# An antibody against the loop and helix of an esterase

A glutamate sits in a short loop between two strands of a Bacteroidota esterase, offering a negative charge beside a leucine-bearing helix. This surface is the target for an antibody Fv.

Target sequence: MNALCQNTLVSHLGIKVTHLAEGEVLATMPVDDRTRQPMGFLHGGASLAFAETVASIGSLLITDLEAYDIFGTQVSGNHLRSVRSGEVYARASLLHKGRSSHLWDCTISDPRGKLIASIRVVITIVKKR

Starting heavy and light chains: VH: QVQLKESGPGLVAPSQSLSITCTVSGFSDNIPGLHWVRQPPGKGLEWLGVIYSAGITQYNSALMSRLSINRDNSKSQVFLKLNSLQTDDTAIYYCARIVISRNTADAYWGQGTLVTVSA VL: DIQMTQSPASLSASVGETVTITCRASENIHNYLAWYQHKQGKSPQLLVYNAAKLAEGVPSRFSGSGSGTQFSLKINSLQPEDFGSYYCQHIFMSPYTFGGGTKLEIK

Predicted structure:
């Protein structure tokens, strides 16, 4: 999975998958000049991109890609704490596997387990032509 | 009702290839992610590999040069192929659906099929 | 690859005794650890998932504990049907390796 993300936004943001199973994905993302906003904190948009990436990887694993395409259609988040350096950790957990959509709950935490952001992601599943 | 059933050759000669079929029923759509596990006589369980709904496969590192997992969605079947058989490939072979989430776990195993590798 | 070291390899106990089986992971696997019971002639049966949660239908005399790299399965008040083999498996990152197993025999 990580090799498939080379030369994409995923690798550019430094996102690395550390656990990949059906309905659960863990990943890390650095907090550095790739992901910081102008005031030196982790960019809220980087957190949203991180969550969407992790949820999308989770949905890819459980979808027959010969028959279906997937794409993110909603990412909604609450940013609860700021972070200036180090790494953040995403946990995406599948809440609902529908025929046309997957709902993921994604939490982003610091190394101490403190919640940085709470994010909900919808992945839409569309049959190929 | 989820059901998994393995079907294999029983007896195979060394140096030949093994092919085992897992037939899946009770799922509403395409074939789900399935694992393969074996147990040689007198030994423990050995994880062999997994094929996910995406068609992505992962294999036991020690066996990956000889092992492949494929599927046929139209027949609801998953296939395990092991090349260059040796006598220590004798085992009971299982296919399994193992899905563990935060608060639930589904573990469905086939009954297993014995494959004996002998001259 | 993550290696699972299970001990003891065999254990003799009497009905009514309490036994503990341990499993160590070569790397941090958080709580992504399952325990199985495997009796001869049958398929493996899931007992515990996420290190400490009982699978549906499993008697409360079974309990799992641990996190990180060290885990235990405890069986209180052994029953005749509890004799057989027990395996841990991590489900953290492929390959999803099993421990070497523990054969639990009647004393």
């Amino acid at each position: 999975m990580n090799a498939l993300c080379q030369n994409t936004l995923v690798s550019h943001l430094g996102i690395k998958v550390t656990h990949l199973a059906e309905g659960e994905v863990l990943a890390t993302m650095p907090v550095d000049d790739r992901t910081r906003q102008p005031m030196g904190f982790l960019h809220g948009g980087a957190s949203l991109a991180f969550a969407e990436t992790v949820a999308s990887i989770g949905s890819l694993l459980i979808t027959d890609l010969e028959a279906y395409d997937i794409f993110g259609t909603q990412v909604s988040g609450n940013h609860l704490r700021s972070v200036r350096s180090g790494e953040v950790y995403a946990r995406a957990s599948l809440l609902h596997k529908g025929r046309s959509s997957h709902l993921w709950d994604c939490t982003i935490s610091d190394p101490r387990g403190k919640l940085i952001a709470s994010i909900r992601v919808v992945i839409t599943i569309v049959k190929k032509r | 009702q989820v059901q998994l059933k393995e079907s294999g050759p029983g007896l195979v000669a060394p140096s030949q290839s093994l092919s085992i079929t897992c037939t899946v029923s009770g799922f509403s759509d395409n074939i789900p992610g399935l694992h393969w596990v074996r147990q040689p006589p007198g030994k423990g369980l050995e994880w062999l590999g997994v094929i996910y709904s995406a068609g992505i496969t992962q294999y036991n590192s020690a066996l990956m040069s000889r092992l492949s997992i494929n599927r046929d969605n139209s027949k609801s079947q998953v296939f395990l192929k092991l090349n260059s058989l040796q006598t220590d490939d004798t085992a009971i072979y299982y296919c399994a659906r193992i899905v563990i989430s935060r608060n639930t776990a589904d573990a469905y195993w086939g009954q297993g099929t014995l494959v004996t590798v002998s001259a | 690859d993550i290696q699972m070291t299970q001990s003891p390899a065999s254990l003799s106990a009497s009905v009514g005794e309490t036994v503990t089986i341990t499993c160590r992971a070569s790397e941090n696997i958080h709580n992504y650890l399952a325990w199985y019971q495997h009796k001869q002639g049958k398929s493996p049966q899931l007992l515990v998932y996420n290190a400490a949660k009982l699978a549906e239908g499993v008697p409360s005399r079974f309990s799992g504990s641990g996190s990180g790299t060290q885990f235990s399965l405890k069986i209180n008040s052994l029953q005749p049907e509890d004799f057989g083999s027990y395996y841990c498996q991590h489900i953290f990152m492929s390959p999803y390796t099993f421990g070497g197993g523990t054969k639990l025999e009647i004393k």

All structures and outcomes here are computed, with each interface assessed in a model rather than measured. Numbering runs sequentially along each chain, and binder residues are labelled heavy or light. Each variant is compared with the parent sequence, the best design so far.

## Around the glutamate loop

The first mutation, heavy G33Y, replaces a CDR-H1 glycine that just grazes target Glu22. The predicted verdict is a large loss. No reliable binding pose emerges, perhaps because a ring cannot fit where there was no side chain.

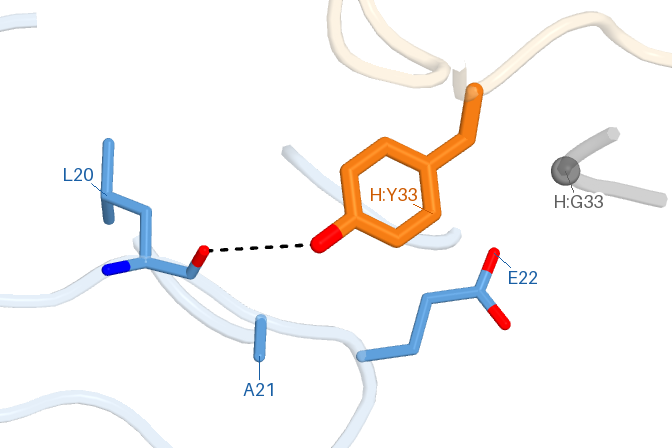
Heavy G33Y near target Leu20, Ala21 and Glu22, with the old side chain gray, the new one orange and target residues blue. In every panel, a dashed line is a polar contact in that particular model; the text counts only contacts that most of the models share.

Heavy D29N and light I91T alter residues that brush target Arg99 and His19, respectively. Alongside them, heavy A54R replaces an alanine that packs against target Leu61 and Leu65 and forms backbone hydrogen bonds with Leu61 and Thr63. Bearing these substitutions, the binder is predicted to bind far less strongly. Its placement is uncertain; arginine may crowd the alanine's niche, but the three effects cannot be separated.

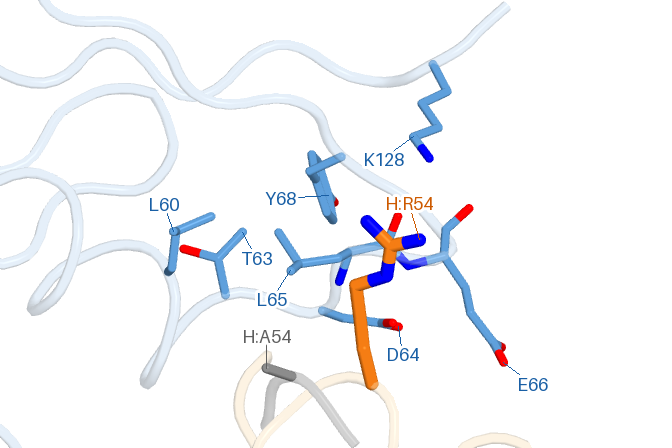
Heavy A54R, overlaid on the parent pose, near target Leu60, Thr63, Asp64, Leu65 and Glu66.

Next come heavy G33Q, heavy Y52H and light Y32I. Besides the glycine, these replace heavy Tyr52, which rests on target Glu22 and Leu61, and light Tyr32, which lies against target His19, Glu24 and Leu26 and hydrogen-bonds to Glu24. The variant shows much poorer predicted binding. It has no dependable pose, and either crowding or lost tyrosine packing could be responsible.

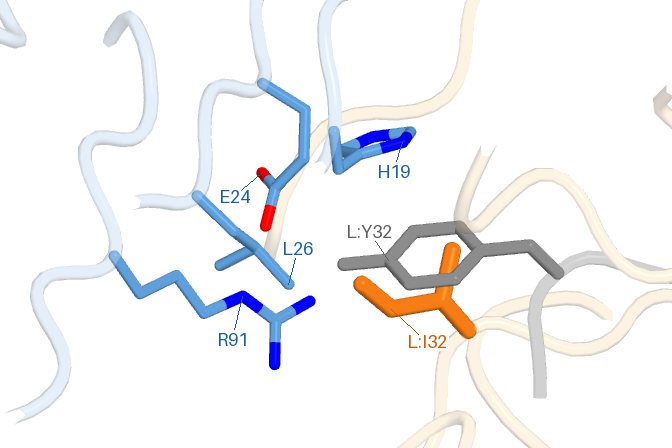
Light Y32I beside target His19, Glu24, Leu26 and Arg91.

Heavy Arg97, in CDR-H3, forms a salt bridge with target Glu22. If we introduce heavy R97Q, we see looser predicted binding. The model no longer settles on a pose. Glutamine is polar but neutral, so the positive charge probably helps anchor the antibody.

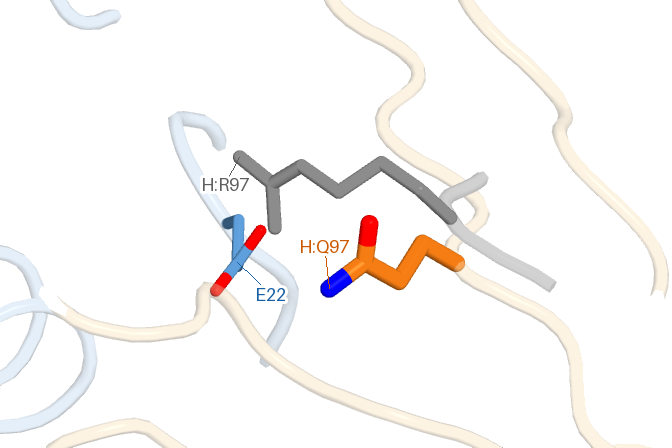
Heavy R97Q and target Glu22.

## The rim of the site and CDR-H3

Heavy G55K and S101L change positions without steady target contacts, while light F92Y changes a residue that packs on target His19 and binds it through a backbone hydrogen bond. Owing to these mutations, the modelled complex strengthens, and this variant becomes the parent sequence. Heavy Lys55 forms a salt bridge with target Glu66, heavy Leu101 meets target Gly23, and light Tyr92 keeps the hydrogen bond. The added contacts plausibly outweigh a lost salt bridge between heavy Arg71 and target Asp64, though no single mutation can be credited.

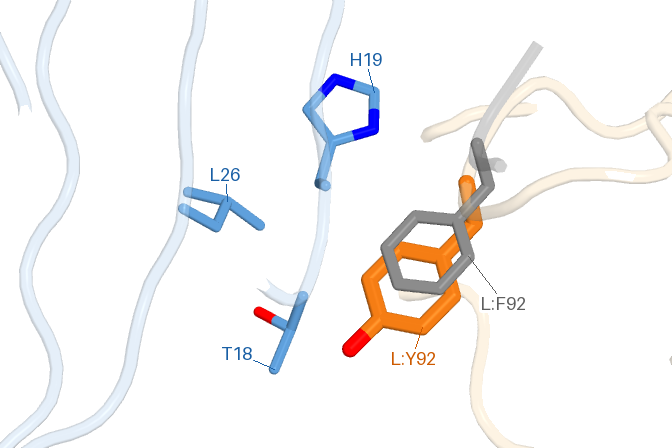
Light F92Y beside target Thr18, His19 and Leu26.

Heavy I100Y replaces an isoleucine that only skims target Glu22. The computed verdict is a gain, and the mutation is carried forward. The tyrosine makes just as little contact, so direct packing does not explain the result. Heavy Arg102 no longer lies near target Arg91, which may ease repulsion.

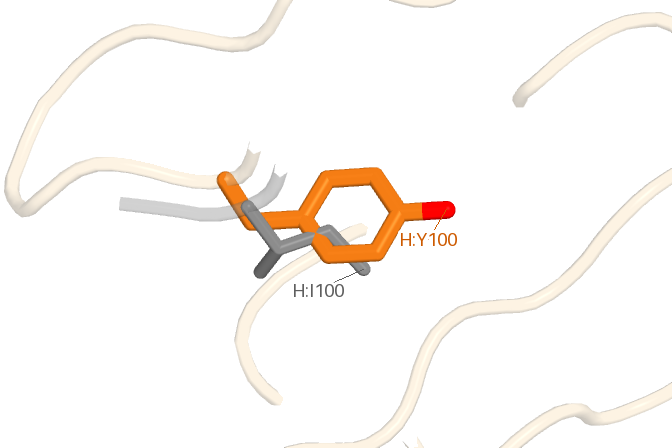
Heavy I100Y, with no target residue close enough to draw.

Heavy N103D adds a negative charge at a position with no steady target contact. With this substitution, the binder is predicted to bind about as strongly as before, and the parent sequence is retained. The aspartate finds no partner either, which probably explains the indifference.

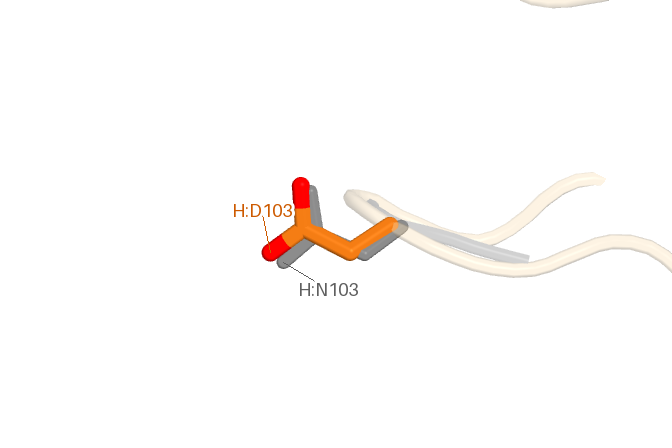
Heavy N103D, with no target residue within drawing range.

Heavy R102Y replaces an arginine that hydrogen-bonds to target Ser93 and forms a salt bridge with target Asp105. This variant shows poorer predicted binding. The tyrosine merely brushes target Arg91, apparently a poor exchange for those polar interactions.

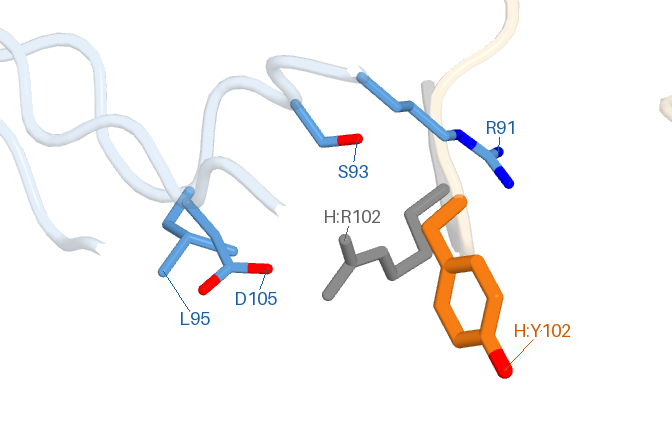
Heavy R102Y among target Arg91, Ser93, Leu95 and Asp105.

## CDR-H2 and the helix

Heavy Y52L, S53I and Y100H come together. In the parent, heavy Tyr52 covers target Glu22 and Leu61, heavy Ser53 lies against target Ile62 and Thr63, and heavy Tyr100 grazes Glu22. Introducing all three gives much looser predicted binding. The leucine retains only Leu61, the isoleucine only Ile62, and the histidine has no steady contact. Heavy Ala54 also loses its backbone hydrogen bond to target Leu61, suggesting that CDR-H2 sits less snugly.

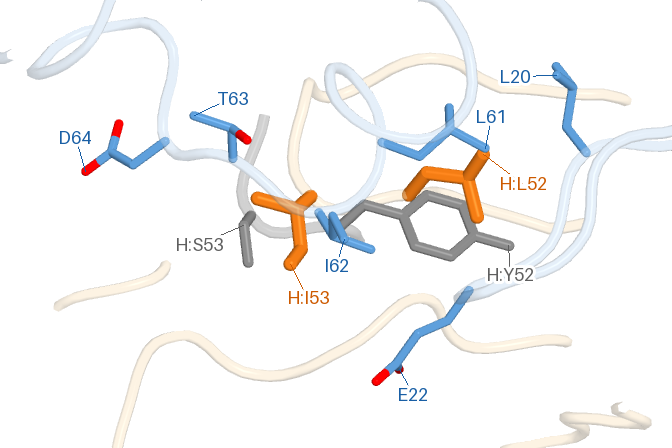
Heavy S53I and Y52L near target Leu20, Glu22, Leu61, Ile62 and Thr63.

Heavy I56W, heavy L101E and light Y92Q replace residues that pack on target Leu61, Gly23 and His19, respectively. With these changes, the modelled complex weakens. The tryptophan spreads across target Met1, Leu60, Leu61 and Leu65, the glutamine adds a hydrogen bond to the target Thr18 backbone, and heavy Asp29 pairs with target Arg99. However, the new glutamate makes no steady contact, and the backbone bond from heavy Ala54 to target Leu61 disappears. Broader contact may not compensate for a disturbed backbone fit.

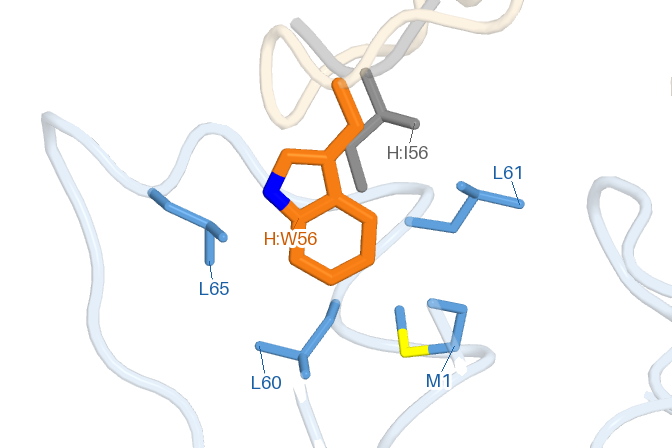
Heavy I56W among target Met1, Leu60, Leu61 and Leu65.

Heavy S53W, R97T and R102Y replace the serine beside target Ile62 and Thr63 and the arginines paired with target Glu22 and Asp105. The predicted verdict is a large loss. No credible pose results. Removing either arginine alone was already unfavorable, so the tryptophan's share is unknown.

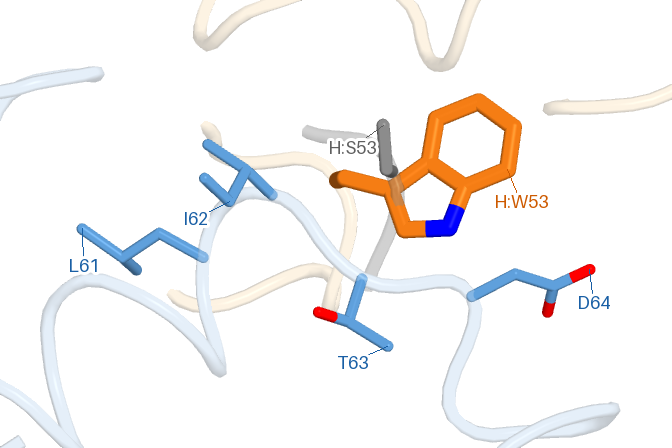
Heavy S53W near target Leu61, Ile62, Thr63 and Asp64.

Heavy Y52Q changes only the tyrosine spanning target Glu22 and Leu61. Bearing this substitution, the binder is expected to bind less strongly. Glutamine keeps just the Leu61 contact, and heavy Arg102 again approaches the like-charged target Arg91. A broad ring probably fills this space better than a flexible amide.

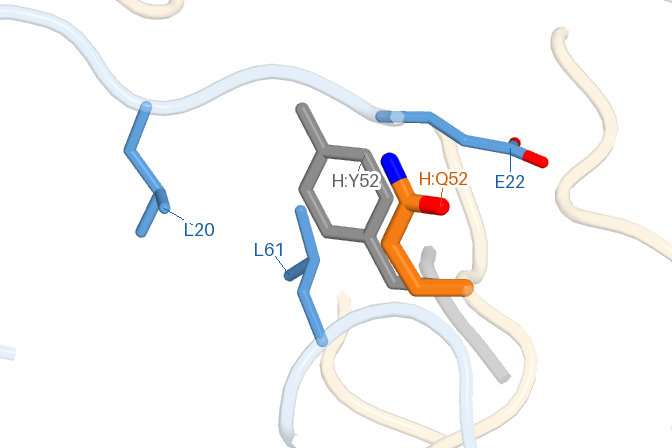
Heavy Y52Q near target Leu20, Glu22 and Leu61.

## From strand to helix

Heavy G33K and L101N alter the residues next to target Glu22 and Gly23, while light Y32L removes a tyrosine that packs on target His19 and Glu24 and hydrogen-bonds to the latter. The variant shows far poorer predicted binding. Its pose is unresolved. Every variant that enlarges heavy Gly33 shares this result, suggesting limited room, although only the tyrosine was tested alone.

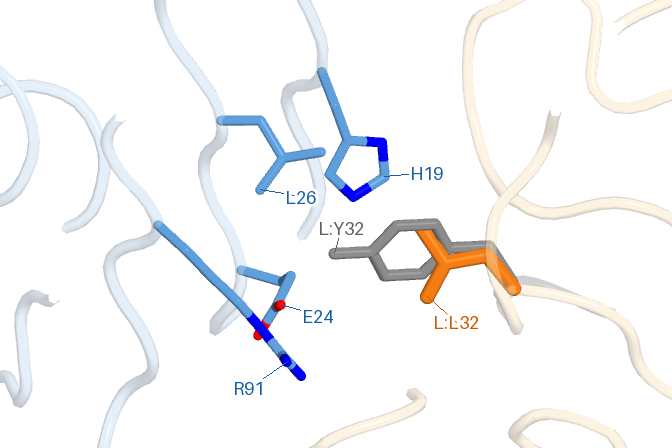
Light Y32L, overlaid on the parent pose, near target His19, Glu24, Leu26 and Arg91.

Heavy Y52F and S53V revisit the residues on target Glu22 and Leu61 and on Ile62 and Thr63, while heavy D106R reverses a charge with no steady target contact. If we introduce these, we see tighter predicted binding, giving a new parent sequence. Heavy Phe52 packs on target Leu20, Ala21 and Leu61. Heavy Val53 forms a backbone hydrogen bond with Leu61 and contacts target residues Ile62 through Asp64, while heavy Arg106 finds no partner.

Elsewhere, heavy Tyr100 gains a backbone bond to target Glu22, and heavy Asn30 hydrogen-bonds to target Asp64. Losses include the heavy Arg102 salt bridge and the light Tyr32 hydrogen bond. Closer seating may explain the net gain, which belongs to the three mutations jointly.

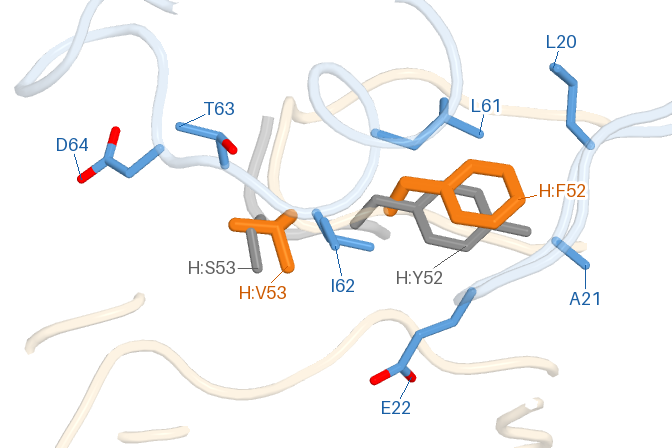
Heavy S53V and Y52F near target Leu20, Ala21, Glu22, Leu61, Ile62, Thr63 and Asp64.

Heavy A54S changes the alanine nestled among target Leu60, Leu61 and Leu65. It comes with heavy Q58F, at a contact with target Leu20, and light Y92F, at a faint contact with target Thr18 and His19. Owing to this combination, the modelled complex weakens greatly. Heavy Ser54 hydrogen-bonds to the Leu61 backbone but loses the other leucines, heavy Phe58 stays on Leu20, and light Phe92 reaches target Tyr89. The backbone bonds of heavy Val53 and Tyr100 vanish. A hydroxyl among the leucines may unsettle the fit, though its effect is not isolated.

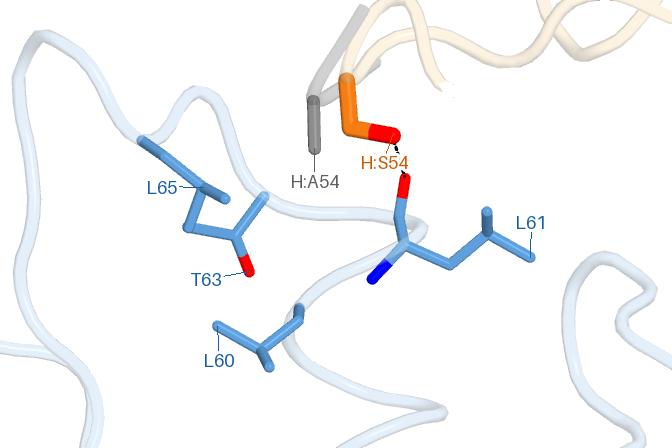
Heavy A54S among target Leu60, Leu61, Thr63 and Leu65.

## What the site asks of a binder

The best design carries heavy Y52F, S53V, G55K, I100Y, S101L and D106R, together with light F92Y. Its interface is modelled confidently, and its predicted binding is far better than that of the starting antibody.

Final sequences: VH: QVQLKESGPGLVAPSQSLSITCTVSGFSDNIPGLHWVRQPPGKGLEWLGVIFVAKITQYNSALMSRLSINRDNSKSQVFLKLNSLQTDDTAIYYCARIVYLRNTARAYWGQGTLVTVSA VL: DIQMTQSPASLSASVGETVTITCRASENIHNYLAWYQHKQGKSPQLLVYNAAKLAEGVPSRFSGSGSGTQFSLKINSLQPEDFGSYYCQHIYMSPYTFGGGTKLEIK

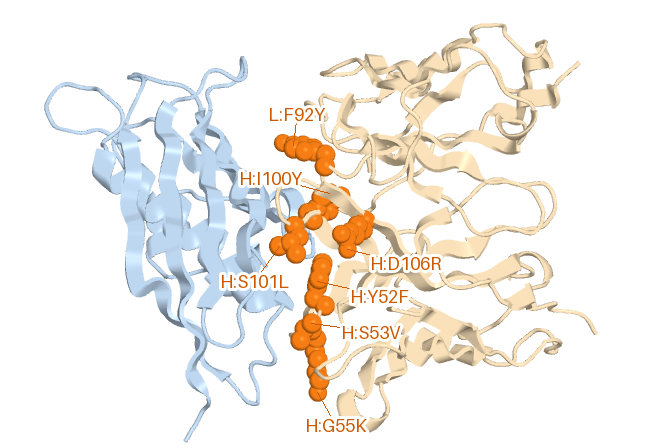
The final complex, with the target pale blue, the binder pale orange and side chains that differ from the start as orange spheres.

The predictions favor a positive partner for target Glu22, supplied by heavy Arg97. Around target Leu61, they favor a phenyl ring at heavy 52, compact nonpolar residues at heavy 53 and 54, and preserved backbone hydrogen bonds. Heavy Tyr100 and Arg102 each outperform the alternative tested alone; in the final model they form backbone bonds with target Glu22 and Leu94.

With less certain individual contributions, heavy Lys55 and Asp29 complement target Glu66 and Arg99, heavy Leu101 packs on target Leu94 and Leu95, and light Tyr32 and Tyr96 cover target Leu26 and His19.

The predictions argue against enlarging heavy Gly33, removing the charge at heavy 97, or giving up the ring at heavy 52. More tentatively, they disfavor polar or bulky residues at heavy 54, and extra contacts that come at the expense of backbone pairing with target Leu61.